Client: What does the starting design look like, and how does it sit? The target is a DDE-type integrase/transposase/recombinase from Bacilli, possibly a single domain.

Target sequence: KKFKPGYSLSDHINRKNLIQTEPTKKNKVWSTDITYIPTQQGRDYLSTIMDRYTKKVIAWDLGKRMTVELVQKTLNKAIKSQDYPEAVILHSDQGSQYTSLEYEELLKYYGMTHSFSR

Starting nanobody, numbered sequentially rather than by an antibody scheme: QVQLQESGGGLVQAGDSLRLSCTTSGSTFSRYDIGWFRQAPGEEREFGASIFRYGLEYYADSVKGRFTISRDNAKNTVYLQMNSLKAEDTAVYYCAAANRYNTRSESKYQYWGQGTQVTVSS

Consultant: Every structure and outcome here is a computational prediction, not an assay result. In CDR1, Asp33 hydrogen-bonds to target Tyr109. In CDR2, Arg53 and Tyr54 also lean on Tyr109, Phe52 and Tyr58 rest on target Tyr84, and Glu57 makes a backbone hydrogen bond to it. Leu56 lies against target Asn76, Ile79, Lys80, Tyr84 and Tyr110. In CDR3, Tyr101 touches all three target tyrosines and hydrogen-bonds to the backbone of Tyr84 and Pro85.

Client: What do Arg100Asn and Thr103Pro do to the binder?

Consultant: They are predicted to improve binding, and both are kept. Position 100 gives up only a faint touch on target Tyr109. Thr103 had no stable contact, whereas proline packs against target Tyr84 and Glu86 and may stiffen CDR3. That is a plausible source of the gain, although Leu56 loses target Tyr110.

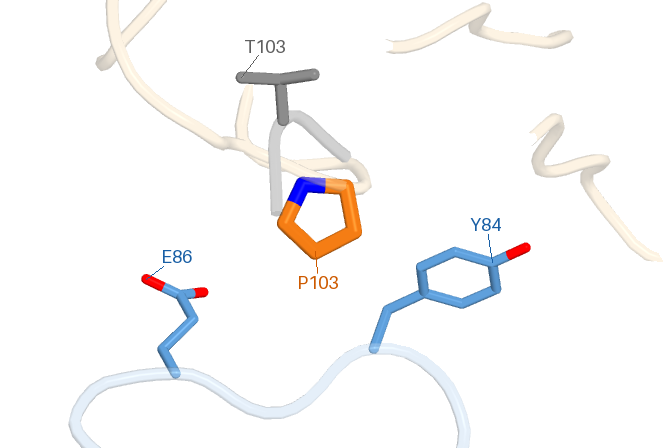
Thr103Pro by target Tyr84 and Glu86, with the old binder laid onto the new pose (old side chain gray, new orange, target blue). Dashes in these pictures mark polar contacts in a single prediction; the text follows the consensus of the predictions, so the two can differ.

Client: What about Phe52Thr, Pro103Val and Ser105Leu?

Consultant: The mutant ranks about level with the best design so far and is not adopted. Thr52 leaves target Tyr84 and just grazes Tyr109, Val103 keeps Tyr84 but loses Glu86, and Leu56 slips off Lys80. Position 105 stays clear of the target. The interface tolerates this thinning, or the effects cancel.

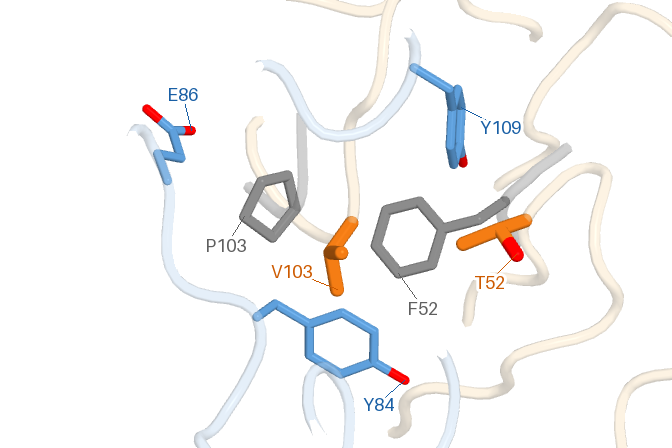
Pro103Val and Phe52Thr with target Tyr84, Glu86 and Tyr109.

Client: And Leu56Phe with Pro103Tyr?

Consultant: That ranks far worse, with no reliable pose. Leu56 fitted against target Ile79, Lys80 and Tyr84, and Pro103 against Tyr84 and Glu86. Either spot may be too tight for an aromatic ring.

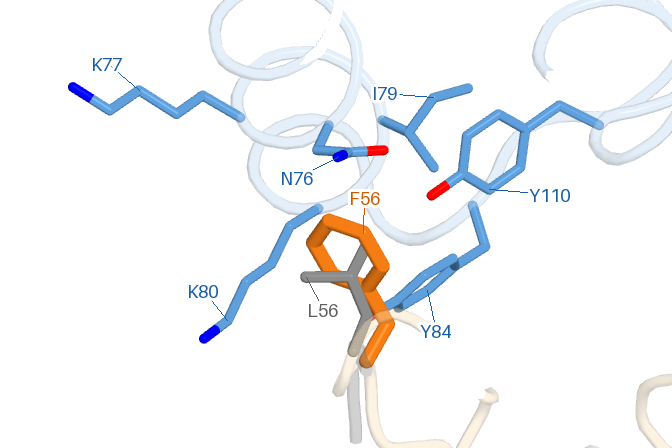
Leu56Phe among target Ile79, Lys80 and Tyr84.

Client: How do Tyr32Leu, Tyr58Arg, Asn100Arg and Lys108Arg fare?

Consultant: They rank better, and all are carried forward. Positions 32 and 100 make no lasting contact. Arg58 packs on target Tyr84 as the tyrosine did, and Arg108 retains the lysine's salt bridge to target Glu86. Arginine suits an acidic loop bearing an aromatic ring, but these unchanged contacts don't explain the gain.

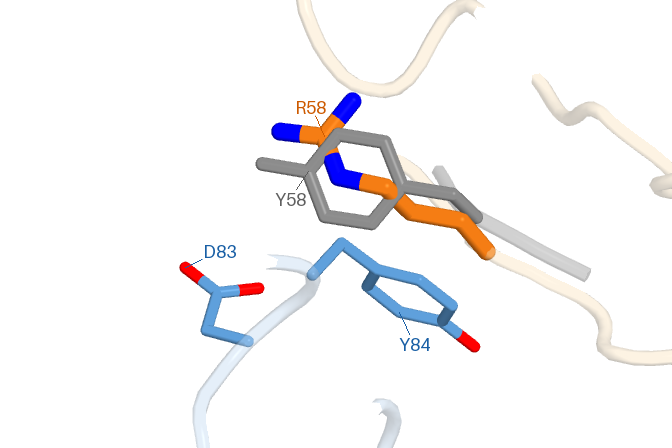
Tyr58Arg beside target Asp83 and Tyr84.

Client: Suppose we add Tyr54Val, Asn99Thr and Asn102Gly?

Consultant: Predicted binding improves, making this the best design so far. Val54 keeps target Tyr109 but gives up Leu106, and Arg53 loses a backbone hydrogen bond to Tyr109. Thr99 stays away from the target, Gly102 brushes its Glu86, and Tyr101 gains packing on its Pro85. The smaller residues may let Tyr101 settle more fully.

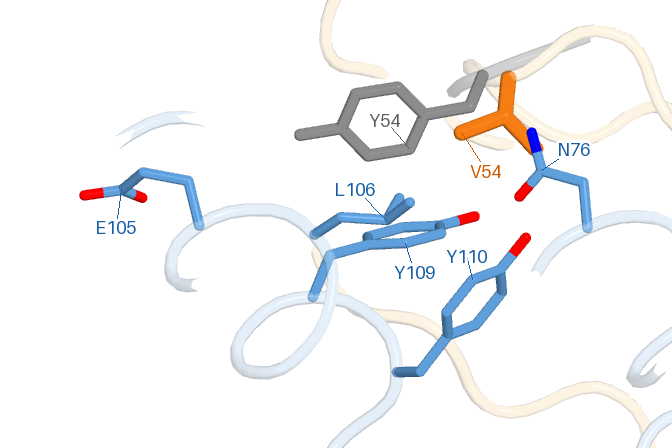
Tyr54Val near target Leu106 and Tyr109.

Client: What happens with Phe52Leu, Leu56Val, Tyr101Trp and Pro103Asp?

Consultant: They are predicted to impair binding severely, and the binder cannot be placed with confidence. All four original residues touched target Tyr84. Tryptophan lacks Tyr101's hydroxyl, valine shortens Leu56's reach, and aspartate brings negative charge toward target Glu86. Any of these could contribute.

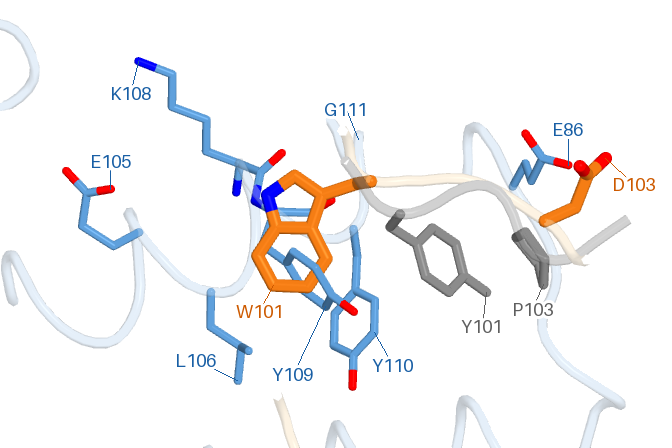
Tyr101Trp and Pro103Asp, laid onto the earlier pose, near target Glu86, Tyr109 and Tyr110.

Client: And Phe52Tyr, Arg53Lys and Leu56Lys?

Consultant: This mutant ranks far worse and has no dependable pose. The first two are conservative replacements at contacts with target Tyr84 and Tyr109. I suspect Lys56, which puts a positive charge where leucine met target Ile79 and Lys80, but it is not tested alone.

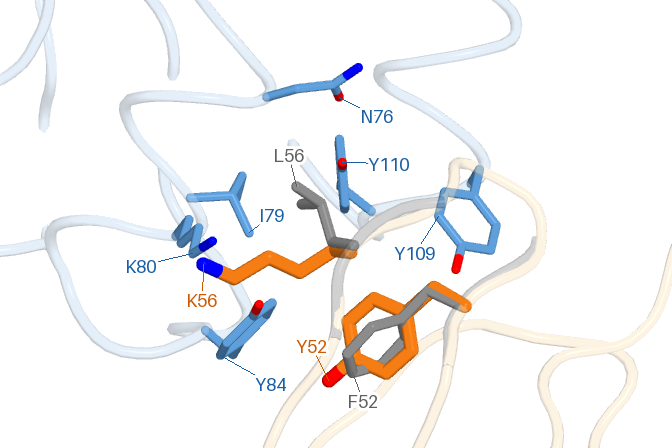
Leu56Lys and Phe52Tyr, laid onto the earlier pose, near target Ile79, Lys80 and Tyr84.

Client: What does Val54Tyr with Ser105Leu give?

Consultant: It ranks worse. Tyr54 regains target Leu106 alongside Tyr109, and Leu105 comes just within reach of target Glu86. However, Tyr101 loses target Pro85, so the added packing may come at the expense of a more useful contact.

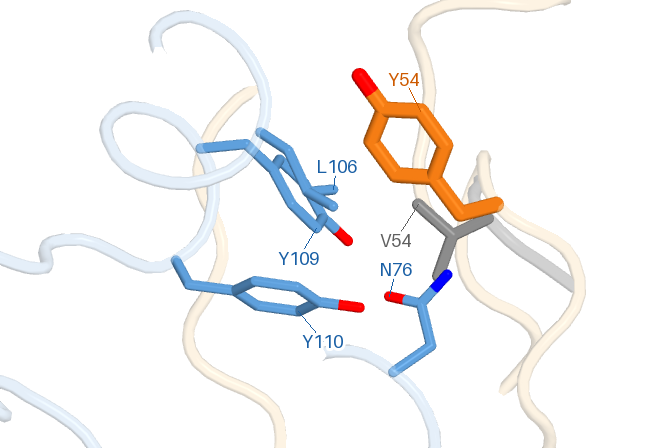
Val54Tyr by target Leu106 and Tyr109.

Client: How about Asp33Leu, Gly102Asn and Arg108Lys?

Consultant: Predicted binding is greatly impaired, and no convincing pose emerges. Asn102 and Lys108 both appeared in earlier designs that docked, which points toward Leu33. Its side chain cannot make Asp33's hydrogen bond to target Tyr109.

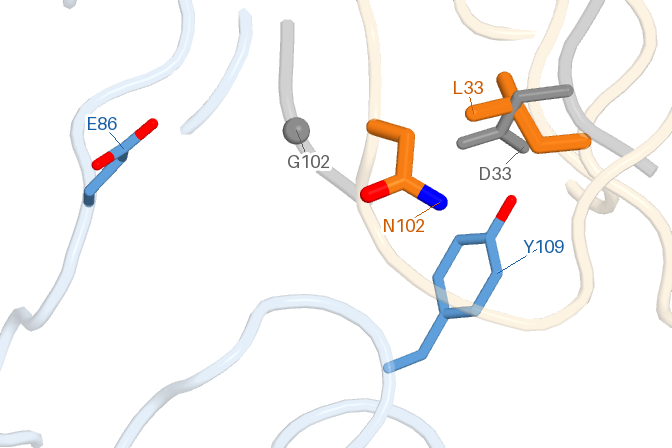
Asp33Leu and Gly102Asn with target Tyr109 and Glu86.

Client: And Val54Tyr paired with Gln110Asp?

Consultant: The pair is predicted to impair binding. Binder position 110 has no stable contact either way. Tyr54 again adds target Leu106 while Tyr101 loses Pro85. Seeing that trade with a different partner makes Tyr54 its likely cause.

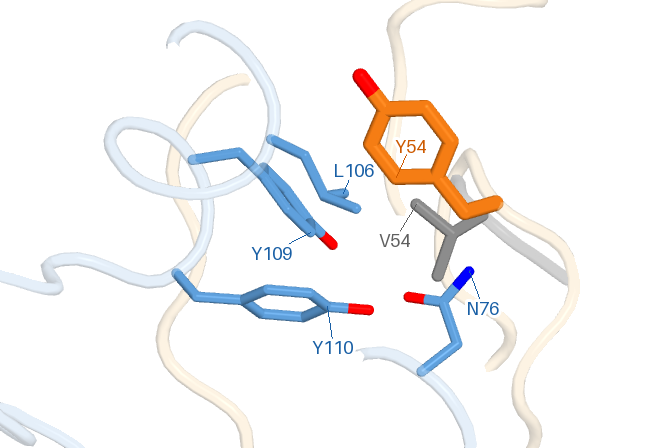
Val54Tyr with target Leu106, Tyr109 and Tyr110.

Client: What comes of Asp33Glu and Phe52Ser?

Consultant: The mutant ranks far worse, with its placement uncertain. Glutamate keeps the charge, but its extra carbon may misalign the hydrogen bond to target Tyr109. Serine also removes the ring resting on target Tyr84, although threonine was tolerated there.

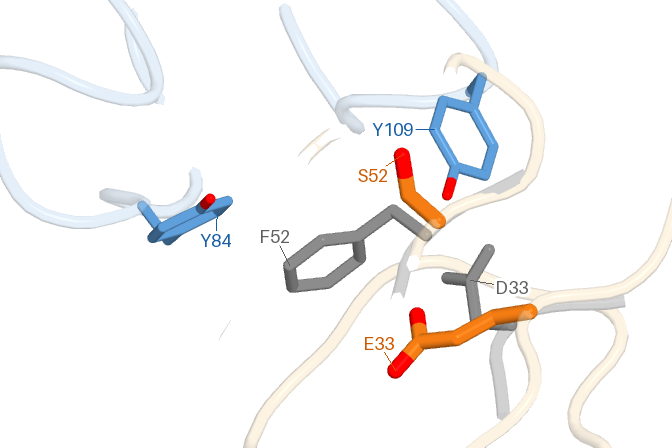
Asp33Glu and Phe52Ser with target Tyr109 and Tyr84.

Client: What about Phe52Thr and Ser105Leu?

Consultant: Together they are predicted to improve binding, and both join the best design so far. Thr52 only skims target Tyr84 and Tyr109, and Leu105 skims Glu86. Val54 loses its packing on target Tyr109 and Pro103 on Glu86, but Arg104 now packs against target Asp83. Removing the ring may let CDR3 shift along that loop. The earlier mutant with this pair also carried Val103 and had a different background, so context seems to matter.

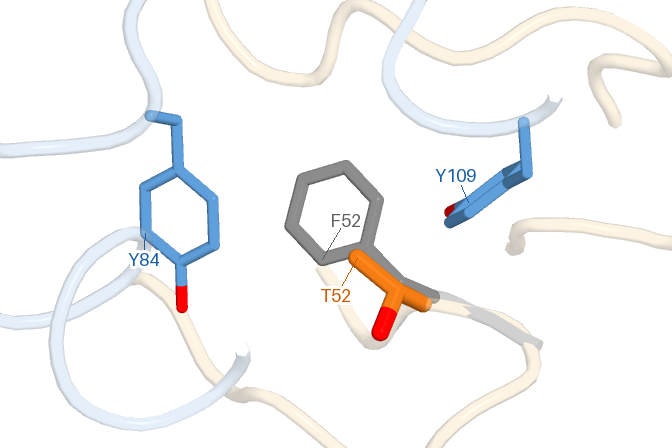
Phe52Thr with target Tyr84 and Tyr109.

Client: And Asp33Asn with Pro103Ser?

Consultant: That ranks far worse and yields no trustworthy pose. Asparagine has aspartate's size without its charge, possibly weakening the hydrogen bond to target Tyr109. Serine gives up the proline ring that lay on target Tyr84, so the blame cannot be separated.

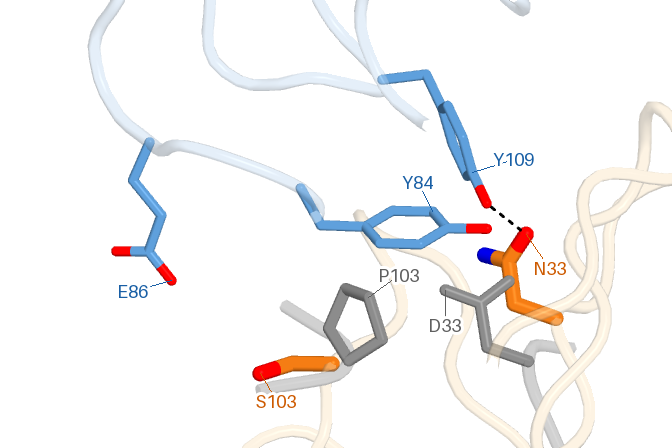
Asp33Asn and Pro103Ser with target Tyr84, Glu86 and Tyr109.

Client: How do Arg53Phe, Val54Leu and Arg104Tyr do?

Consultant: They are predicted to impair binding sharply. Phe53 still packs on target Tyr109, and position 54 stays marginal. Arg104 hydrogen-bonded to the backbone of target Asp83 and packed on Asp83 and Tyr84, whereas Tyr104 holds none of this. Leu56 also loses target Ile79 and Lys80. These losses probably explain the drop.

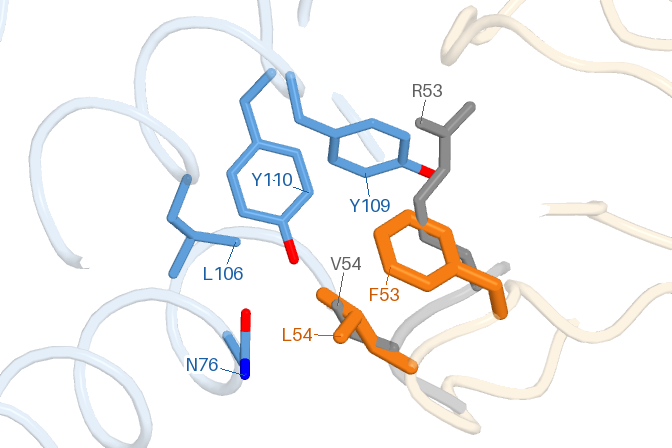
Val54Leu and Arg53Phe near target Leu106, Tyr109 and Tyr110.

Client: What of Asp33Tyr and Arg58His?

Consultant: The mutant ranks far worse, and its pose is unresolved. Tyrosine is much bulkier than the aspartate bonded to target Tyr109. Arg58 by now forms a salt bridge with target Asp83 besides packing on Tyr84, and a shorter, mostly neutral histidine is unlikely to sustain it.

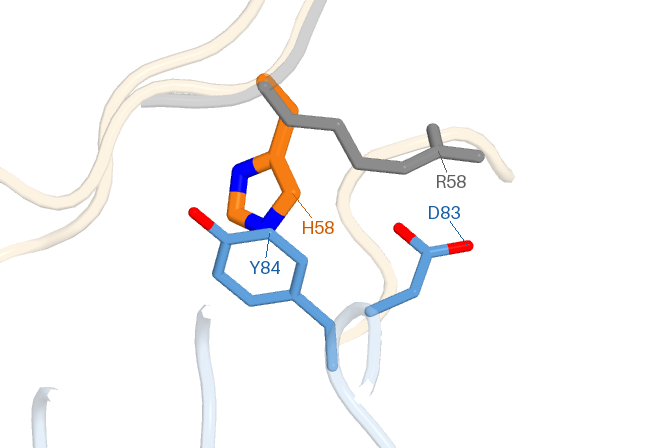
Arg58His, laid onto the earlier pose, by target Asp83 and Tyr84.

Client: And Glu57Gln with Gly102Val?

Consultant: Predicted binding is impaired. Gln57 keeps the backbone hydrogen bond to target Tyr84. Val102 loses glycine's light touch on target Glu86, Tyr101 also loses Glu86, and Pro103 moves from Tyr84 to Glu86. A branched residue may distort this turn of CDR3.

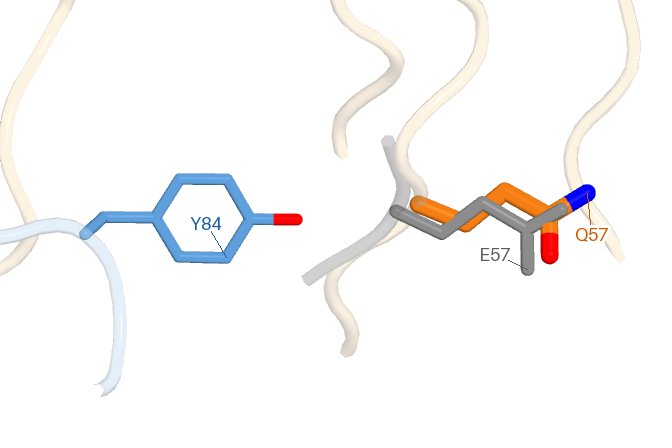
Glu57Gln beside target Tyr84.

Client: What do Val54Tyr and Gly102Arg do?

Consultant: They rank far worse. Tyr54 packs on target Leu106 and Tyr109, where valine had only glancing contacts nearby. Arg102, despite its complementary charge, hardly meets target Glu86. Tyr101 loses target Pro85 and Glu86, and Leu56 loses Lys80, suggesting that the added bulk displaces both.

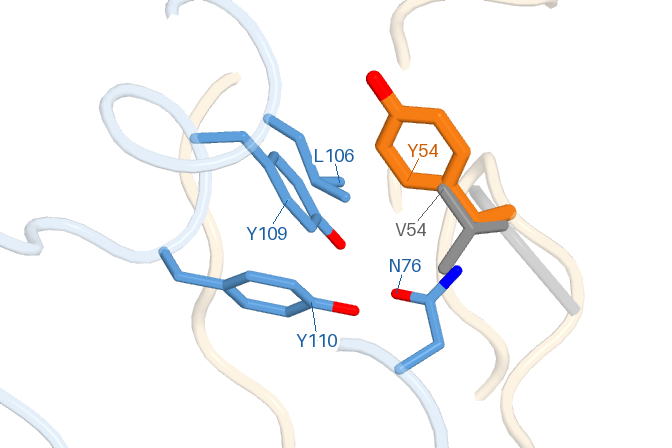
Val54Tyr near target Asn76, Leu106 and Tyr109.

Client: Which design comes out on top?

Consultant: The one completed by Phe52Thr and Ser105Leu. It also carries Tyr32Leu, Tyr54Val, Tyr58Arg, Asn99Thr, Asn102Gly, Thr103Pro and Lys108Arg. It ranks far better than the start, and its predicted interface is confident.

Final sequence: QVQLQESGGGLVQAGDSLRLSCTTSGSTFSRLDIGWFRQAPGEEREFGASITRVGLERYADSVKGRFTISRDNAKNTVYLQMNSLKAEDTAVYYCAAATRYGPRLESRYQYWGQGTQVTVSS

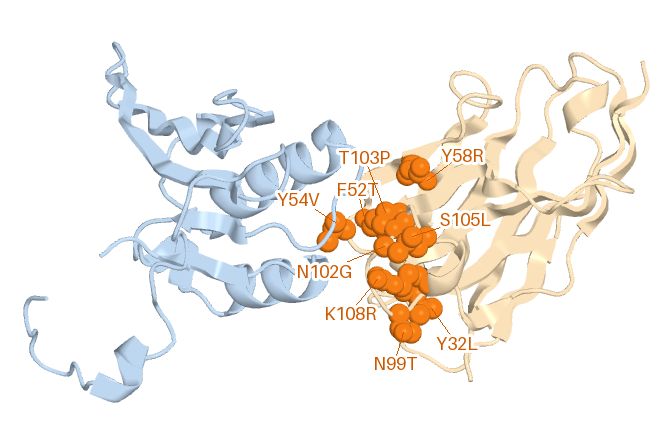
The final complex, with the target pale blue, the binder pale orange and side chains that differ from the start as orange spheres.

Client: So what does this target want from a binder?

Consultant: The predictions favor a grip on its Asp83 to Glu86 loop and the neighboring helices. Binder Tyr101 is central, packing across both and hydrogen-bonding to the loop's backbone. Leu56 supplies a medium-sized aliphatic side chain against target Ile79 and Lys80. Asp33 offers a short, charged hydrogen-bond partner for target Tyr109, with Arg53 packing alongside. Pro103 rests on target Tyr84, while arginines at 58, 104 and 108 engage the acidic Asp83 and Glu86.

Small residues are favored at binder positions 52, 54 and 102. The predictions argue against tyrosine at 54, bulk at 102, and replacing Asp33, Leu56, Tyr101 or Arg104, though every such change came with others, so each lesson is an inference.